Target: nucleotidyltransferase domain-containing protein from Pseudomonadota.

Target sequence: MSTLLSRLRNILENQPDIRQALVFGSVAVGAARHDSDLDIAVEATHPLDAEEKLRLIEALAETIGRPVDLIDLKTIGSPLLGQILKHGQRILGSDADHAELIRRHLFDTEDFQPYVERMLRERRQAWIG

Starting nanobody (VHH), numbered sequentially along the chain: QVKLEESGGGSVQAGGSLRLSCAASGHTGGIIYMGWFRQVPGKEREGVARILVRSSRAWYADSVRDRFTISQDNAKNTVYLQMNSLKLEDTAIYYCTLRRLLLSGSRDHPDVWGQGTQVTVSS

Folding the sequences together gives this model.
């Protein structure tokens, strides 16, 4: 798995505007029994359009040698985002970018309360940068 | 809504050949992959072949490599599986499948499956 993650990192570091990425699904939790499709979530500087998603899928799938399923972190909904944050394996990106995904998930879930939002903002400024 | 229609299954003697077809109809925009899985009763489905529609890059299970060939006719949204040198262990229900890119926020499942077609190889 670490060799796969390193290959994914190398590919994604060479793609324009990609800021972070995680592998999720059966590969990330160690439950893959066969060469499963690879589930990967990426965040670019902008929401990916359909053509950009297809180009990324093609680049990853051709190099990795298995089909790839791609999720855009900027546009996914909170049930799936929460699962990715909880169970995903980070392969590229800063701790600050990762923390921002967590903050967005917490604010999106309608479990959000004013004191939680304030606490997260203060922690982000003090610890992330 | 997308429908998959398989054809070409049937019975053949070991060493023989069959050609499966799968046509996609309905809302077929955004197809990324088309391909074939198979299932022997009592076992999990296994991937057989898959094609990346835009580039025609193909992947195969090791058990069928060099015997099966997947190909496509993009104008008809159709993929084919040419199965040569068939063996008894190739007996299974063969399912056509596709995966398509869904718009952001869609709740539809990205995978679509056909009803399956029986392939039976006898000695």
């Amino acid at each position: 798995m670490s060799t796969l993650l390193s290959r994914l990192r190398n590919i994604l570091e060479n793609q324009p505007d990609i800021r972070q990425a995680l592998v999720f699904g059966s590969v990330a939790v160690g439950a893959a029994r066969h060469d499963s499709d690879l589930d990967i979530a990426v965040e670019a500087t902008h929401p990916l359009d359909a053509e950009e998603k297809l180009r990324l899928i093609e680049a990853l799938a051709e190099t990795i040698g298995r089909p790839v399923d791609l999720i855009d972190l900027k546009t996914i909904g909170s049930p799936l985002l929460g699962q990715i944050l909880k169970h995903g394996q980070r392969i590229l990106g800063s701790d600050a970018d990762h923390a921002e995904l967590i903050r967005r998930h917490l604010f999106d879930t309608e479990d959000f309360q004013p004191y939680v939002e304030r606490m997260l903002r203060e922690r982000r400024q003090a610890w992330i940068g | 809504q997308v429908k998959l229609e398989e054809s070409g299954g049937g019975s053949v003697q070991a060493g023989g050949s069959l050609r499966l077809s799968c046509a996609a109809s309905g809302h077929t925009g955004g197809i990324i992959y088309m391909g074939w899985f198979r299932q022997v009763p009592g076992k999990e489905r296994e991937g057989v072949a898959r094609i990346l529609v835009r580039s025609s890059r193909a992947w195969y299970a090791d058990s069928v490599r060099d015997r099966f060939t997947i190909s496509q006719d993009n104008a008809k949204n159709t993929v084919y599986l040419q199965m040569n040198s068939l063996k008894l262990e190739d007996t299974a229900i063969y399912y056509c499948t596709l995966r398509r890119l869904l718009l952001s926020g869609s709740r539809d499942h990205p995978d679509v499956w056909g009803q399956g077609t029986q392939v039976t190889v006898s000695s």

All structures and effects on binding were predicted by computer, and none was measured.

## Candidate 1

Provided L101→V and S104→T were both present in CDR3, the binder's predicted grip stayed about the same. Binder L101 had rested against target A50 and K53, whereas the shorter valine met K53 and L54. Position 104 only grazed the target with either side chain, and binder R107 picked up a contact with target L80. One small nonpolar contact seems to have been traded for another. The starting design remained the parent sequence, on which the next substitutions were made.

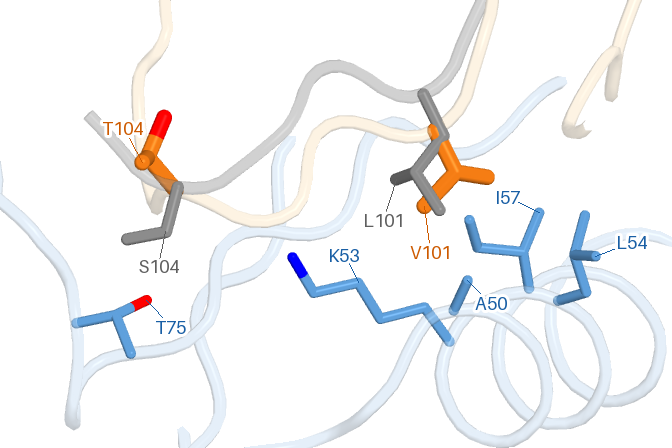
L101→V and S104→T near target A50, K53, L54 and T75, with old side chains in gray, new ones in orange and target residues in blue. Dashes in these pictures mark polar contacts in a single prediction; some don't hold up in repeat predictions, and the text doesn't count them.

## Candidate 2

The computed result for Y33→L in CDR1 and R54→L in CDR2 was far weaker binding. Binder Y33 had lain against target I57 and P67 and hydrogen-bonded to the V68 backbone, while binder R54 had formed salt bridges with target E51 and E58. Leucine can supply neither the hydrogen bond nor the charge, which may explain the drop, although the candidate could not be placed reliably on the target.

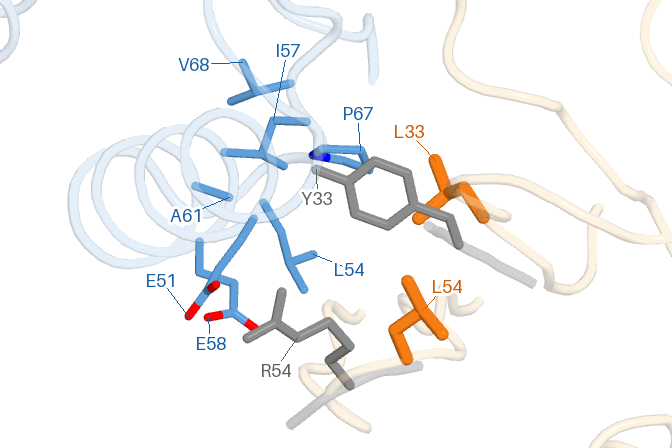
Y33→L and R54→L among target E51, I57, E58, P67 and V68.

## Candidate 3

Were the binder to take on Y33→F and R99→L, the prediction was a loss of binding. Phenylalanine kept the ring at position 33 but lacked the hydroxyl, the likely partner of the target V68 backbone. In CDR3, leucine removed the charge that had paired R99 with target D37 and D69. No dependable structure emerged, and either loss could have been responsible.

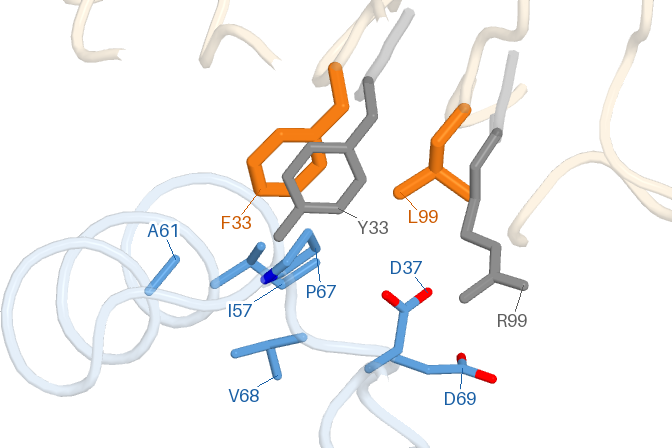
Y33→F and R99→L beside target D37, P67, V68 and D69.

## Candidate 4

With R54→Y and R99→Y present, the binder's modelled hold loosened greatly. Each arginine had engaged its own acidic patch on the target, E51 and E58 for the first and D37 and D69 for the second. Tyrosine can donate a hydrogen bond to a carboxylate but carries no positive charge, so it was probably a poor substitute at one or both sites. Where the rings would sit was uncertain.

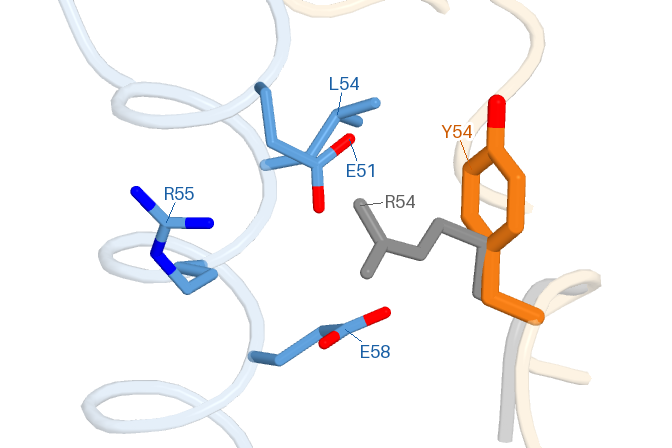
R54→Y laid onto the parent's pose, with target E51, L54, R55 and E58.

## Candidate 5

Weaker binding was computed for R50→Y with L52→M, both in CDR2. In the parent, binder R50 formed a salt bridge with target D37 and leaned on P67, and binder L52 lay against target E58. The lost charge pairing is a plausible cause, but the longer, more flexible methionine may also have mattered. The predicted complex was too uncertain to show new contacts.

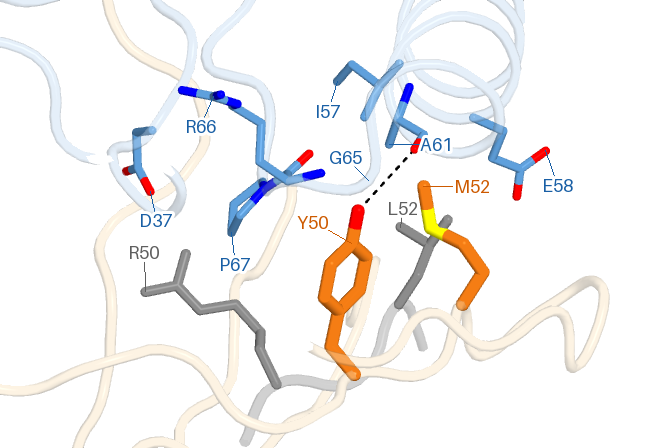
R50→Y and L52→M near target D37, E58, A61 and P67.

## Candidate 6

Had the binder adopted W59→N and L101→T, the expected result would have been a large loss of binding. W59, in CDR2, had covered target A61, G65 and R66, where a helix gives way to a loop, and hydrogen-bonded to the G65 backbone. Binder L101 had touched target A50 and K53. Both replacements were smaller and more polar and presumably buried less surface, though no trustworthy arrangement was found.

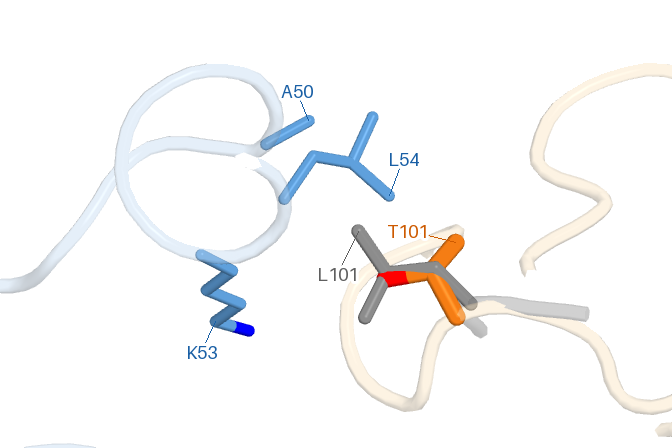
L101→T superimposed on the parent's pose, beside target A50, K53 and L54.

## Candidate 7

Provided it carried R50→Y and L101→I, the binder was predicted to hold the target more loosely. Tyrosine again took away the charge facing target D37. Isoleucine kept position 101 hydrophobic but moved the branch point of a side chain that had fitted against target A50 and K53. The new contacts could not be established. A second decline involving R50→Y cast suspicion on that substitution, although it was not tested alone.

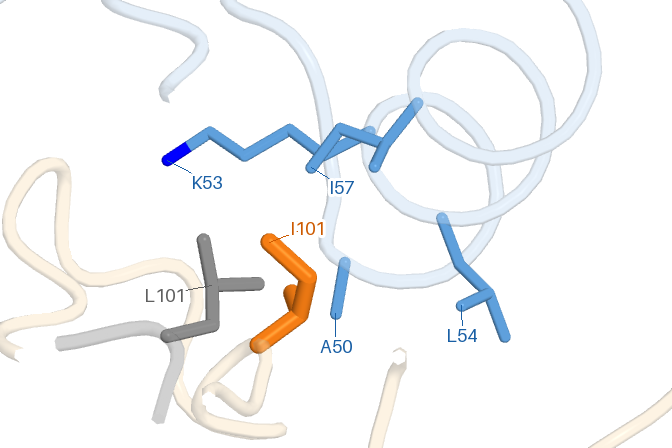
L101→I next to target A50, K53, L54 and I57.

## Candidate 8

For Y33→P with L52→A, the calculation gave much weaker binding. Proline removed the aromatic ring that had met target I57 and P67, along with its hydroxyl, and may also have distorted the CDR1 backbone. Alanine was probably too short to reach target E58 as leucine had. The model did not settle on a convincing complex.

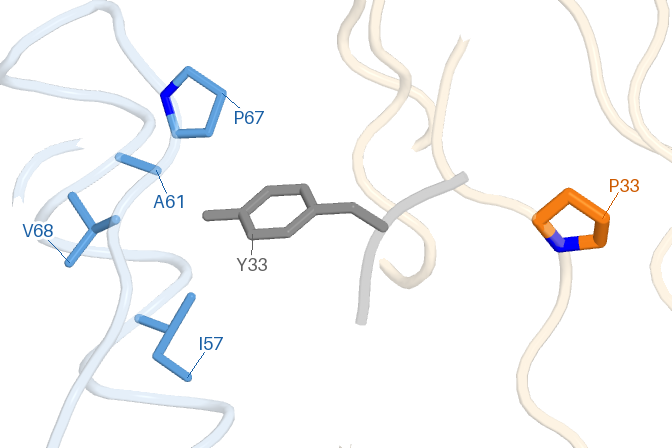
Y33→P placed on the parent's pose, with target I57, A61, P67 and V68.

## Candidate 9

Were Y33→F and W59→Y introduced together, the forecast was a steep loss of binding. Both positions stayed aromatic, but the original residues had also hydrogen-bonded to the target backbone, Y33 at V68 and W59 at G65. Phenylalanine has no side-chain donor, and tyrosine places its donor differently from tryptophan. With no reliable structure to inspect, the inference was that an aromatic ring alone was insufficient at one or both positions.

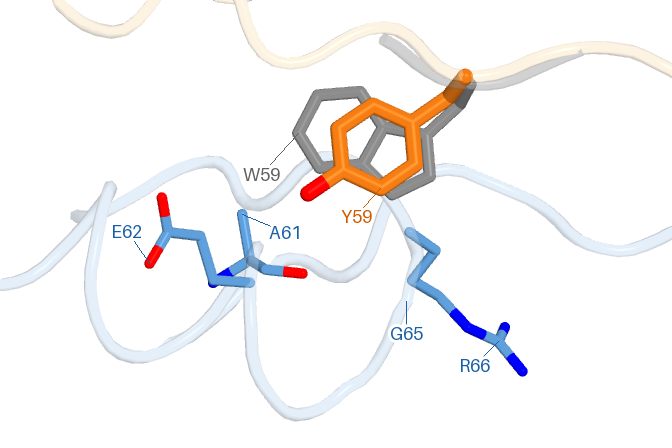
W59→Y overlaid on the parent's pose, near target A61, E62, G65 and R66.

## Candidate 10

With R50→L and L102→F in place, the predicted grip slackened. Leucine could not reproduce the salt bridge from binder R50 to target D37, and phenylalanine added bulk at a CDR3 position that had only brushed target K53. The candidate's placement was unresolved. Both aromatic and aliphatic replacements of R50 had now accompanied a decline, consistent with a need for its charge.

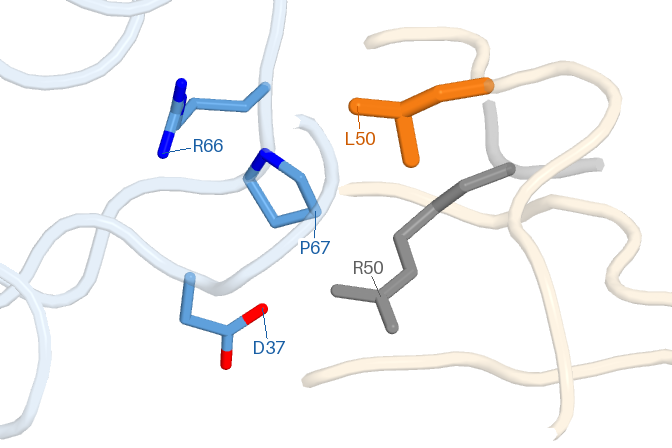
R50→L beside target D37, R66 and P67.

## Candidate 11

Tighter binding was computed for I32→V in CDR1 with D108→H in CDR3. Valine kept the contacts that isoleucine had made with target L54 and I57, and position 108 had no stable target contact before or after. The gains appeared elsewhere: binder S55 met target E58, binder R57 hydrogen-bonded to the target E62 backbone, and binder L102 settled against target I71.

A smaller residue at 32 may have let the loops seat more closely, or removing an aspartate may have eased repulsion from this acidic surface. The two effects could not be separated, and both substitutions entered the parent sequence.

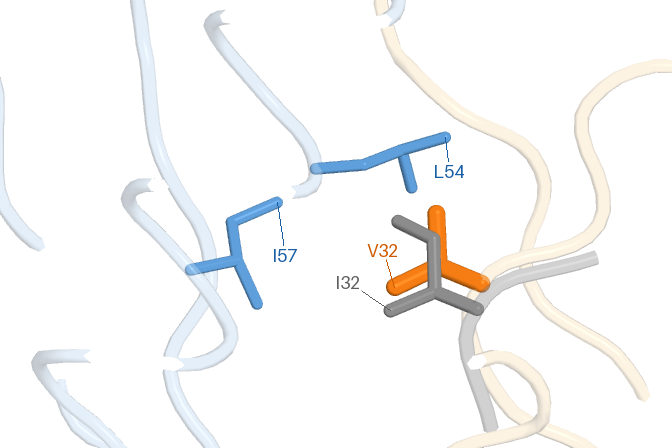
I32→V against target L54 and I57.

## Candidate 12

Had the new parent taken on L102→S and S106→D, its predicted binding would have been essentially unchanged. Binder position 102 gave up its nonpolar contact with target I71 and formed a backbone hydrogen bond with target K53. Position 106 went from skimming target L80 to resting on P79. These exchanges may have roughly cancelled, and neither substitution was kept.

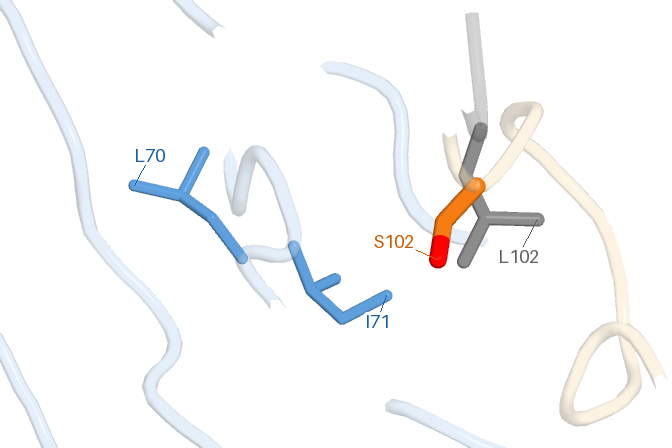
L102→S near target L70 and I71.

## Candidate 13

Provided G29→D and V32→I were present in CDR1, the modelled hold became far weaker. Binder G29 had made no lasting target contact and V32 had touched target L54 and I57, while the candidate itself could not be positioned with confidence. The contacts did not explain so large a fall, since isoleucine had met the same residues in the starting design. Aspartate may have restricted the loop or added an unwelcome negative charge, but its effect was not isolated.

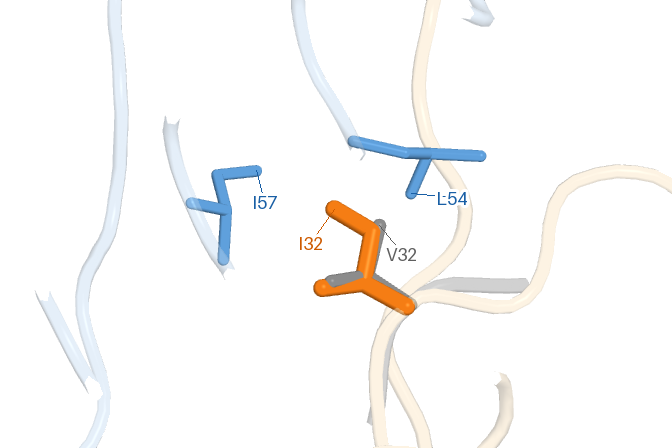
V32→I beside target L54 and I57.

## Candidate 14

The computed effect of L103→Q with R107→T, both in CDR3, was tighter binding. Position 103 had no persistent contact with the target in either form. Threonine at 107 lay against target P79, where arginine had found no steady partner, while binder R57 lost its hydrogen bond to the target E62 backbone. The new contact may have helped, as may a polar residue in place of an unengaged leucine. Both substitutions were carried forward.

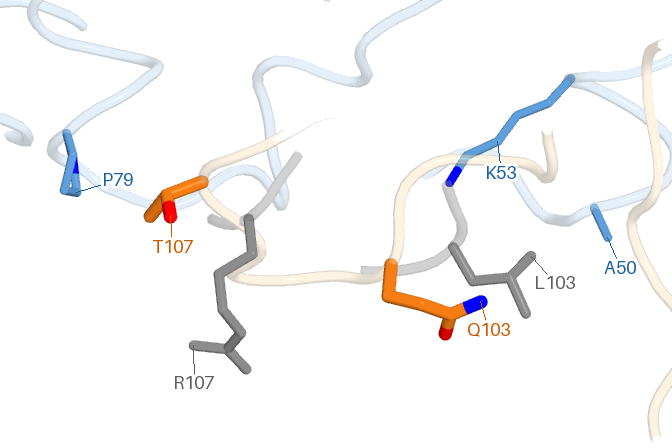
L103→Q and R107→T with target A50, K53 and P79.

## Candidate 15

Were the binder to acquire T107→S and H109→Y in CDR3, the prediction was an improvement in binding. Serine left target P79 and only grazed D69, and tyrosine at 109 did not keep the histidine's faint contact with target D39. Binder R57 regained its hydrogen bond to the target E62 backbone, while a main-chain hydrogen bond between binder G105 and target T75 disappeared.

These contacts did not clearly account for the gain, though they suggested that touching target P79 from position 107 was dispensable. The pair joined the parent sequence.

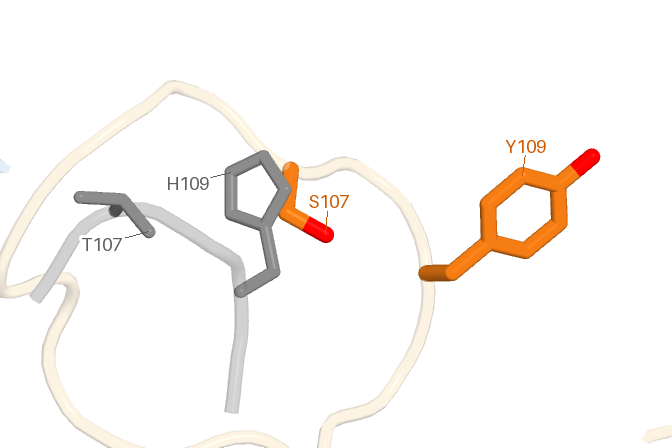
T107→S and H109→Y with the old binder laid onto the new pose, and no target residue close enough to draw.

## Candidate 16

With L52→N and S106→I present, the binder's hold was predicted to loosen sharply. Asparagine put a polar amide where binder L52 had pressed against target E58, probably along the nonpolar stem of the glutamate. Isoleucine enlarged a CDR3 residue that had lightly touched target F24, D39 and L80. Lost packing or crowding could each have contributed, but there was no credible complex to distinguish them.

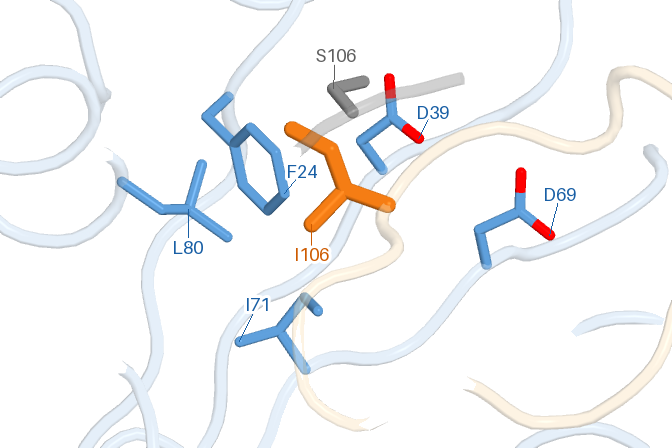
S106→I laid onto the parent's pose, among target F24, D39, D69, I71 and L80.

## Candidate 17

Far weaker binding was computed for V32→M with R54→M. Binder V32 had sat against target I57, where a longer chain might not fit. Binder R54 had stretched across target L54, R55 and E58 and formed salt bridges with E51 and E58. Methionine offered much of arginine's reach without its charge, and its contacts could not be predicted reliably. As with leucine and tyrosine, a neutral residue at binder position 54 accompanied a large loss, and the parent sequence was retained.

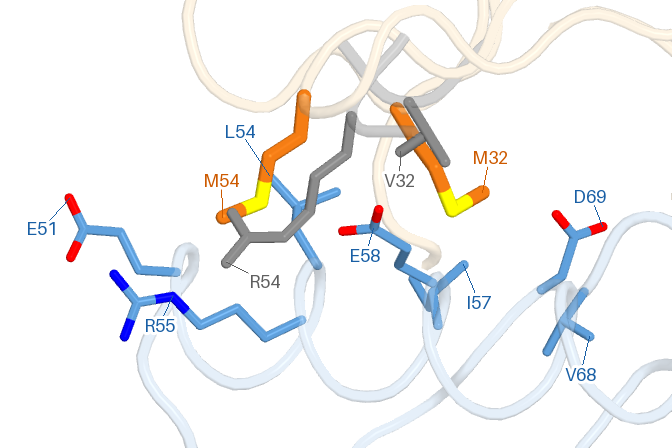
V32→M and R54→M near target E51, L54, R55, I57 and E58.

## Final design

The best design was candidate 15, whose predicted binding was far better than that of the starting nanobody and whose interface was modelled with confidence. It differed from the start by I32→V, L103→Q, R107→S, D108→H and H109→Y.

Final sequence: QVKLEESGGGSVQAGGSLRLSCAASGHTGGIVYMGWFRQVPGKEREGVARILVRSSRAWYADSVRDRFTISQDNAKNTVYLQMNSLKLEDTAIYYCTLRRLLQSGSSHYPDVWGQGTQVTVSS

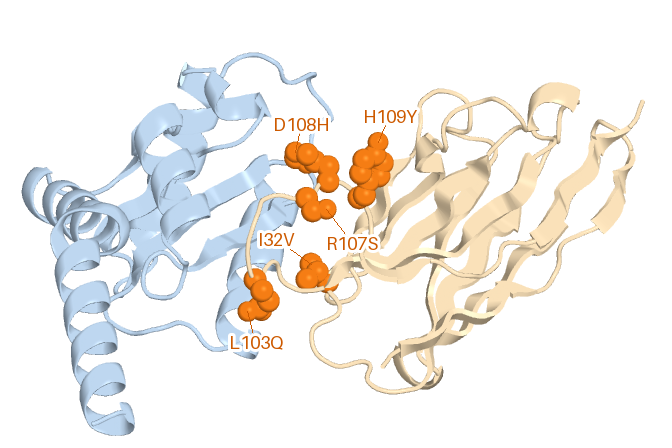
The whole final complex, with the target in pale blue, the binder in pale orange and side chains that differ from the start as orange spheres.

## What the predictions favored

The predictions favored a binder that met the target's acidic residues with arginines. In the final complex, binder R50 paired with target D37, R54 with E51 and E58, R57 with E62, and R99 with D69. They also favored aromatic residues able to hydrogen-bond, with binder Y33 and W59 both lying against target P67 and bonding to the backbone at V68 and G65, respectively.

Aliphatic side chains supplied further packing: binder V32 on target I57, L52 on E58, L101 on A50, K53 and L54, and L102 on D69 and I71. Binder S55 added a hydrogen bond to target E62, and binder H108 had come to rest against target D37. The most room for change lay in CDR3 between positions 101 and 109, where several small or polar residues were accepted.

The changes to avoid, on these predictions, were removing the charge from binder R50, R54 or R99, replacing Y33 or W59 even with other aromatics, and exchanging L52. Enlarging V32 and placing an acid at position 29 were also suspect. Because every candidate carried two substitutions, these cautions were firmest where different pairings agreed, as at binder positions 33, 50 and 54.